# Substitutions in a nanobody against a response regulator

The target was a response regulator from Actinomycetota, possibly a single domain of it.

Target sequence: MNVLVADDDEDIRFVVSALLSRRGWSVTTTTSGEETIATLREASFDVLVLDQNMPPGSGLEVADDLRGRGDQTPIVLFTGFSATLDRARTESAGVVVMEKTDVTSLADEVAALGGV

Starting nanobody, numbered sequentially along the chain: EVQLQASGGGLVQAGGSLRLSCAASGRDAVTQTMAWFRQAPGKEREFVTAIKMYRGSTSYTDSVKGRFTISRDNAKNTVYLEMNSLKPEDTAVYYCATRLNLLGGLSRRPEDYDYWGQGTQVTVSS

Predicted starting complex, target first:
């Protein structure tokens, strides 16, 4: 399984990459919304794990770009700011929202979304 | 799912040294922040030191600064505590811990840590 992890925090990229790689999955990392959009134009992934605040750009902007192109790749919006998210926007973008305050369920959710 | 195994304790004379290790295991082990706490007989569990596994930044309680050194090996998902110039006051069960909150810092509060090892006894004789 190939997973994209986008987050502007080096510590979070490290931990999430280690967590997912222990499942035997290939992990690609990006550091911003703009980098992620550019990467997704050149490569496909089974599941995306996106931070919301990763300037330049955001996780929901990446999701909107994909959905606007008809791309239905499963997305986990992995954030510490879920209380401030607009539910209508997250529902219309078709993302699963998960909290950075409890990382232990992330790998299981990625597995379920990727069909494994 | 996260299991922490602390080892390396023992009996040592004052002025001596010990090296503790704590390995995290399990498919989904989280190792961003790992810490050592200790509990002496009749006392509450107290903070000793913590480390960020990726960047290596550390925090120490004042009584161990200059004598104890925390380090990590990310490939083994393990932290170490080098304890030098040991004193009878260092006698305690030493516990390692990790926290689930990826946004958290090097907390000194036991209630901020989610997984705990069973502990290893350190006894320093005078």

All structures and binding effects described here were predicted by computer, and none was measured in a laboratory.

Trial 1. The substitution L100→K replaced a leucine in the binder's CDR3 loop that rested against target D102 and T104. The result was a large predicted gain, and this design became the running best. The lysine kept both contacts and added a salt bridge to target D102 and a backbone hydrogen bond to V103, although binder L102 stopped packing against target K100. Pairing a positive charge with the aspartate probably explained the gain.

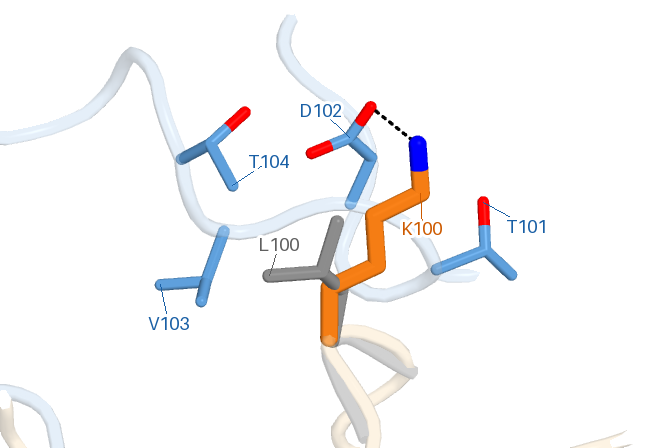
Binder L100→K beside target D102, V103 and T104, with the old side chain in gray, the new one in orange and target residues in blue. In every panel, a dashed line is a polar contact in that particular model; the text goes by what most predictions agree on, which may be fewer bonds.

Trial 2. Q32→N in CDR1 was paired with Y54→S in CDR2. The glutamine had touched target V15, and the tyrosine had lain against E10, D11 and F14. The pair was predicted to impair binding and was dropped. Binder N32 touched target F14 and V15, while S54 hydrogen-bonded to D11 and kept F14 but lost E10. Binder R27 and D28 also lost their packing against target R23 and L19. In this setting those losses may have outweighed the new contacts, though neither substitution could be singled out.

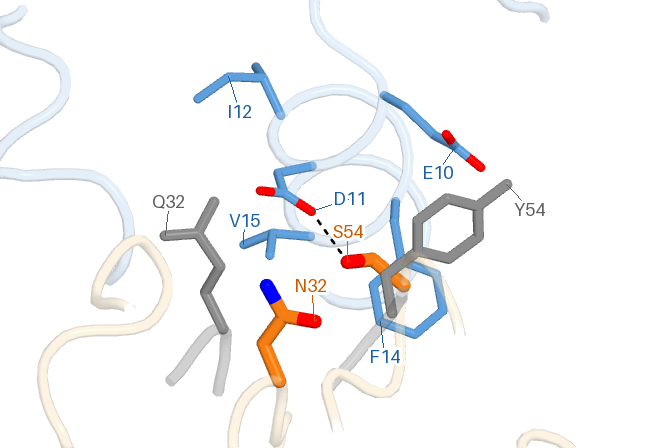
Binder Y54→S and Q32→N with target E10, D11, F14 and V15.

Trial 3. R27→N, Q32→H, K100→Y and L102→E were made together. In CDR1, R27 had contacted target R22 and R23 and formed a salt bridge with D108, while Q32 touched V15. In CDR3, binder K100 had paired with target D102, and L102 had nestled against I12, F78 and V103. The variant was predicted to bind far more weakly, and it could not be placed reliably on the target. Removing salt bridges and pushing a charge into a hydrophobic patch were both plausible causes.

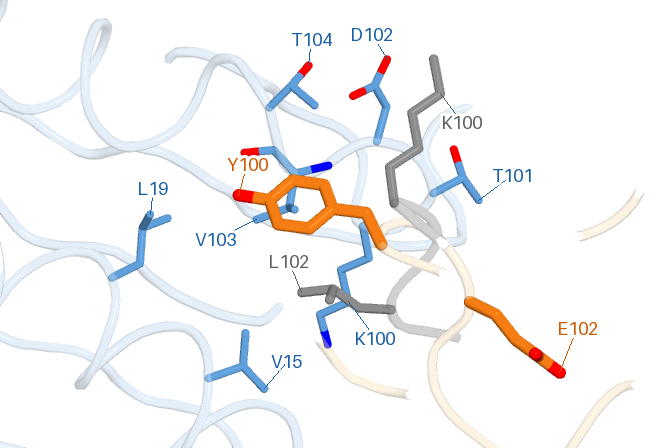
Binder K100→Y and L102→E, laid onto the earlier design's pose, near target V15, D102, V103 and T104.

Trial 4. A29→P changed a CDR1 alanine that only grazed target R22, and K52→R changed a CDR2 lysine with no lasting target contact. Predicted binding was essentially unchanged, so the running best stood. The proline settled against target R22 and the arginine brushed D11, but these contacts apparently added little.

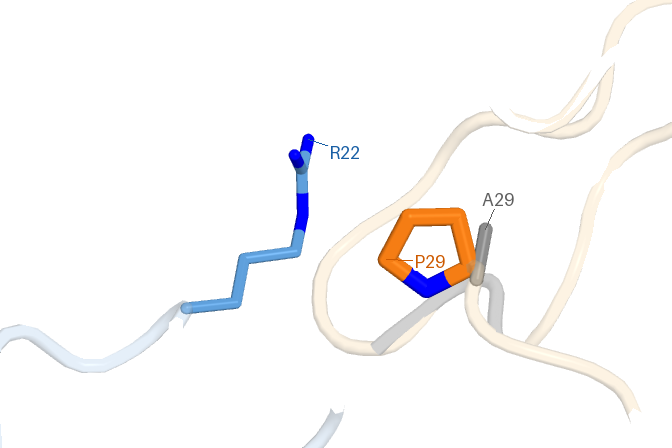
Binder A29→P next to target R22.

Trial 5. Y54→F removed the hydroxyl from the CDR2 ring that lay against target E10, D11 and F14. The substitution was computed to be neutral and was not kept. Phenylalanine touched the same residues, suggesting that the tyrosine's hydroxyl had contributed little.

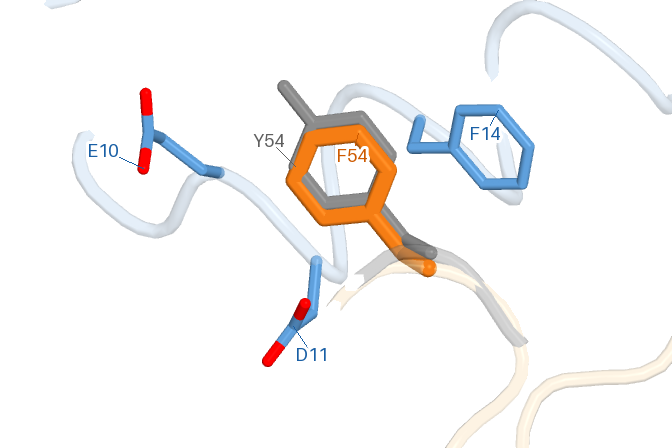
Binder Y54→F with target E10, D11 and F14.

Trial 6. N101→F put an aromatic ring in place of the CDR3 asparagine that touched target T101. It was predicted to destabilize the complex severely. No dependable bound arrangement emerged, so there were no new contacts to inspect. Because the position lay between binder K100 and L102, a bulky hydrophobic group may have disturbed the fit of that whole stretch of loop.

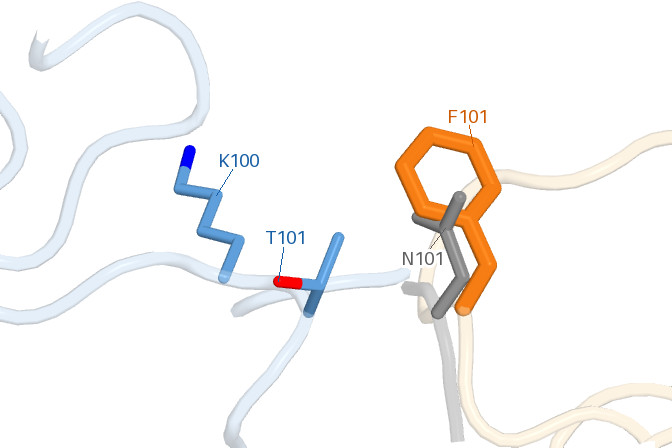
Binder N101→F beside target K100 and T101.

Trial 7. V30→L enlarged a CDR1 valine seated against V15, A18, L19 and R22 on a target helix. The substitution was computed to be unfavorable. Leucine kept target V15 and reached V103, but gave up A18, L19 and R22. The compact valine seemed to fit the helix surface better, even though both side chains were hydrophobic.

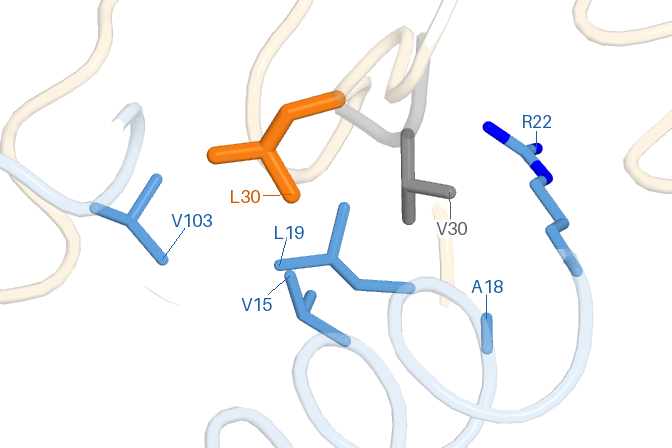
Binder V30→L among target V15, A18, L19, R22 and V103.

Trial 8. G26→K and D28→I in CDR1 came with Y54→L and R55→Y in CDR2. Binder G26 had skimmed target R22, and D28 had touched L19 and paired with R23. Binder Y54 had covered target E10, D11 and F14, while R55 formed salt bridges with E10 and D11. The combination gave a large predicted loss, and its position on the target was uncertain. Losing complementary charges in both loops was a likely contributor.

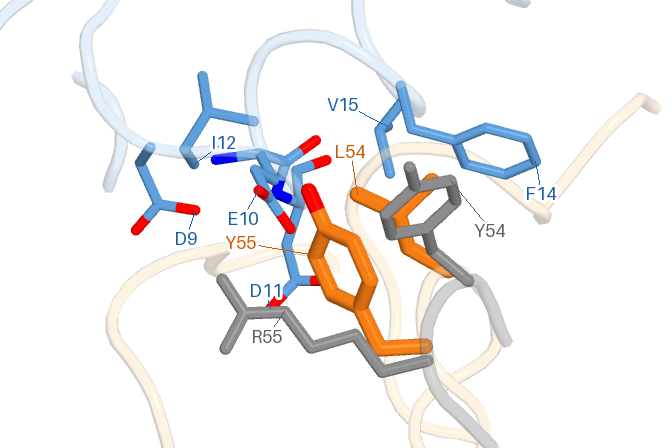
Binder R55→Y and Y54→L, laid onto the earlier design's pose, with target E10, D11 and F14.

Trial 9. D28→G removed a CDR1 side chain that touched target L19 and formed a salt bridge with R23, while sitting near the similarly charged D108. The variant was predicted to bind more weakly. Glycine scarcely reached L19, and binder R27 no longer leaned on target R23, although binder A29 gained a backbone hydrogen bond to R22. The aspartate's salt bridge and packing were probably worth more than any repulsion from D108 cost.

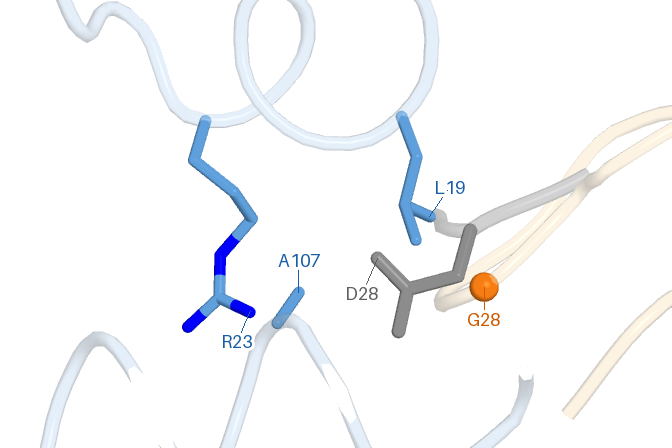
Binder D28→G near target L19, R23 and A107.

Trial 10. Y54→N replaced the CDR2 ring lying against target E10, D11 and F14, and N101→D put a negative charge at the CDR3 position touching target T101. Together they were predicted to impair binding greatly. The modelling gave no trustworthy complex, leaving the cause open. One possibility was that the new aspartate sat poorly near target D102, though losing the ring could also have mattered.

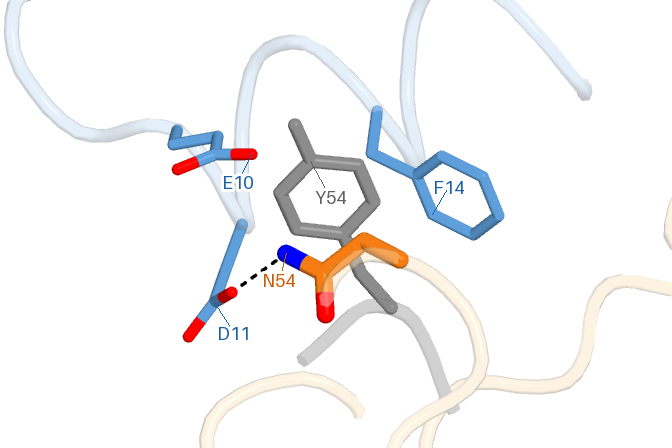
Binder Y54→N with target E10, D11 and F14.

Trial 11. T31→F and Q32→N altered neighboring CDR1 residues, of which the threonine had grazed target V15 and the glutamine had rested on it. The pair was predicted to improve binding, and both joined L100→K in the running best. Binder N32 now touched target D11 as well as V15, F31 made only marginal contact with V15, and framework residue N74 lost its contact with target F14. These small shifts did not clearly explain the gain or show which substitution supplied it.

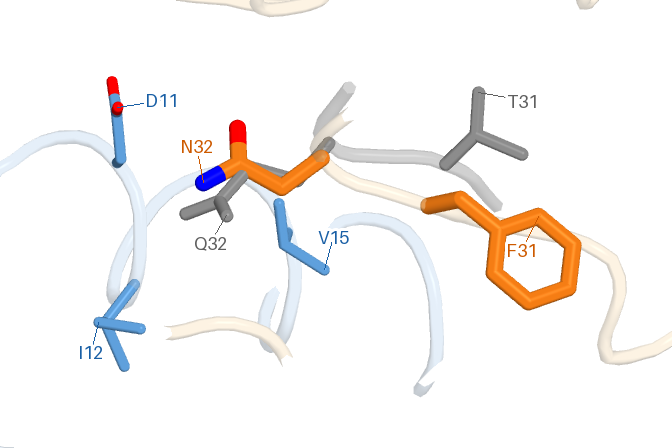
Binder Q32→N and T31→F beside target D11, I12 and V15.

Trial 12. S57→D added a negative charge at a CDR2 position with no persistent target contact. Predicted binding stayed about level, and the running best was unchanged. The aspartate did not engage the target either, which probably explained its neutrality. Elsewhere, binder V30 picked up a contact with target R22.

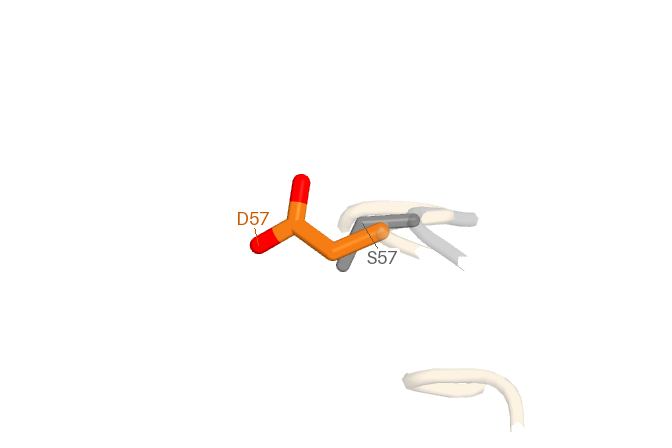
Binder S57→D, with no target residue close enough to be drawn.

Trial 13. Y54→S and S57→D in CDR2 were combined with R108→P and R109→P in CDR3. In the running best, Y54 lay against target F14 and V15, while the other three had no regular contact with the target. The set was predicted to stabilize the complex, and all four were carried forward. Binder S54 hydrogen-bonded to target D11 and touched F14, and binder K52 gained a salt bridge to D11. Binder V30 and F31 packed against target R22 and V103 respectively, while N32 let go of D11. The small serine may have made room for polar contacts around D11. The aspartate and prolines stayed off the target, but indirect effects could not be excluded, especially as Y54→S had been part of a predicted loss in trial 2.

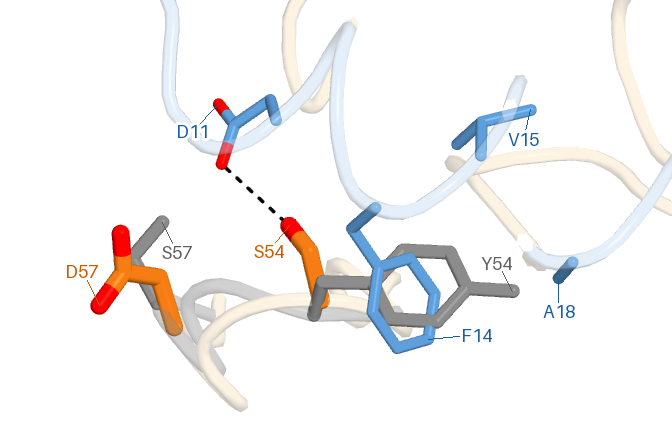
Binder Y54→S and S57→D with target D11, F14, V15 and A18.

Trial 14. G26→S, V30→I and N32→R in CDR1 accompanied Y115→D in CDR3. The backbone of G26 had hydrogen-bonded to target R22, and V30 had sat against V15, A18, L19 and R22. Binder N32 had touched target V15, and Y115 had touched T104. The set was computed to be strongly unfavorable, with no well-defined binding geometry. Larger side chains may have crowded the target helix, in keeping with the result for V30→L, but the individual effects could not be separated.

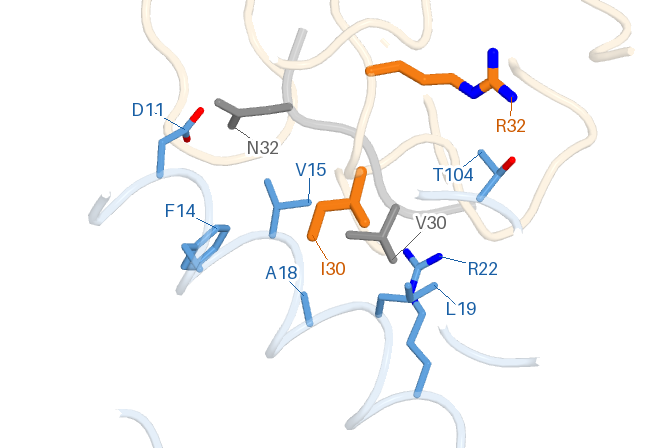
Binder V30→I and N32→R near target V15, A18, L19 and R22.

Trial 15. R27→Q, R55→F, L102→S and Y115→N spanned all three binding loops. Binder R27 and R55 had formed salt bridges with target D108 and D11 respectively. Binder L102 had fitted against target I12, V15, F78 and V103, and Y115 against T104. A large predicted loss followed, and the nanobody had no convincing placement. Stripping away charge pairs along with a central hydrophobic contact probably left too little to hold it.

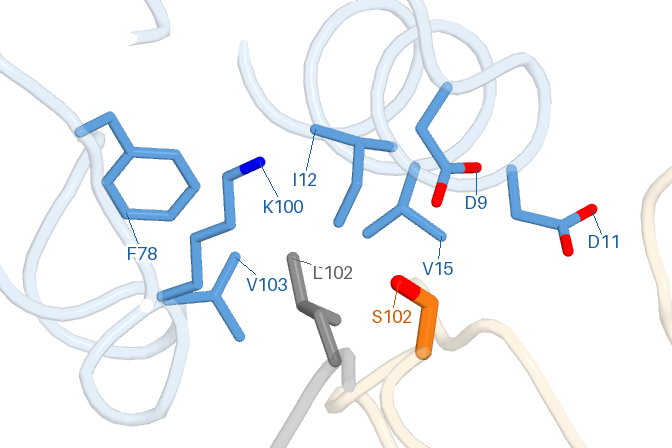
Binder L102→S among target I12, V15, F78 and V103.

Trial 16. M53→L and R55→S in CDR2 were made with N101→Q and L102→F in CDR3. Binder M53 had brushed target F14, and R55 had paired with D11. Binder N101 and L102 had made backbone hydrogen bonds to target T101 and K100, with the leucine also covering I12, V15, F78 and V103. The variant was predicted to bind much more weakly. Both backbone bonds disappeared, S55 formed no salt bridge, and F102 lost target F78. New contacts, including binder L53 against target F14 and a hydrogen bond from binder N32 to D11, apparently could not compensate. The larger CDR3 side chains may have pushed the loop out of register.

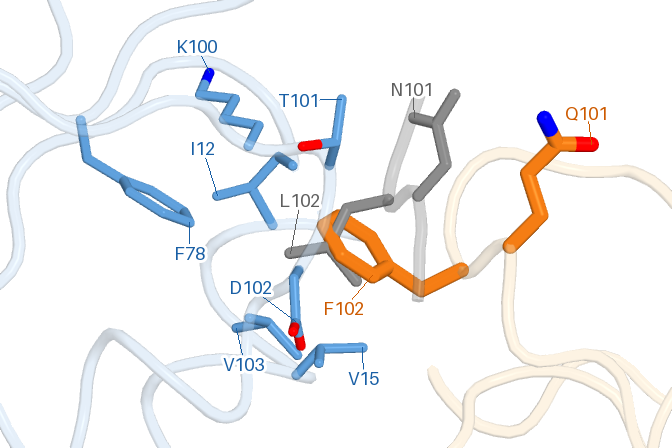
Binder L102→F and N101→Q with target I12, F78, K100, T101 and V103.

The best design overall came from trial 13 and was predicted to bind far more tightly than the starting nanobody. It carried T31→F, Q32→N, Y54→S, S57→D, L100→K, R108→P and R109→P.

Final sequence: EVQLQASGGGLVQAGGSLRLSCAASGRDAVFNTMAWFRQAPGKEREFVTAIKMSRGDTSYTDSVKGRFTISRDNAKNTVYLEMNSLKPEDTAVYYCATRKNLLGGLSPPPEDYDYWGQGTQVTVSS

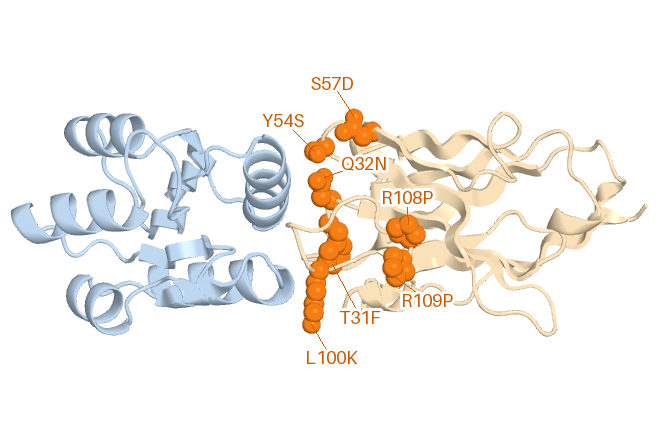
The whole final complex, with the target in pale blue, the binder in pale orange and side chains that differ from the start as orange spheres.

Against this target, the predictions favored a CDR3 whose backbone hydrogen-bonded to the target stretch from K100 to V103. A lysine at binder position 100, facing target D102, gave the clearest predicted gain from a single substitution. Next to it, the favored residues were a small neutral asparagine at 101 and a leucine at 102, which covered target I12, V15, F78 and V103. Every variant that changed either gave a large predicted loss, although position 102 was never changed alone.

In CDR1, the predictions favored a compact valine at 30 against the target helix and an aspartate at 28 opposite target R23. The best design also kept binder R27 paired with target D108, and had F31 and N32, which were favorable as a pair. In CDR2, it met target D11 with the positive charges of K52 and R55 and a hydrogen bond from S54, though the serine's value appeared to depend on the surrounding sequence.

The predictions argued against enlarging binder position 30, putting a bulky ring at 101 or removing the aspartate at 28. They also disfavored every combination that gave up the arginine at 27 or 55 or the leucine at 102.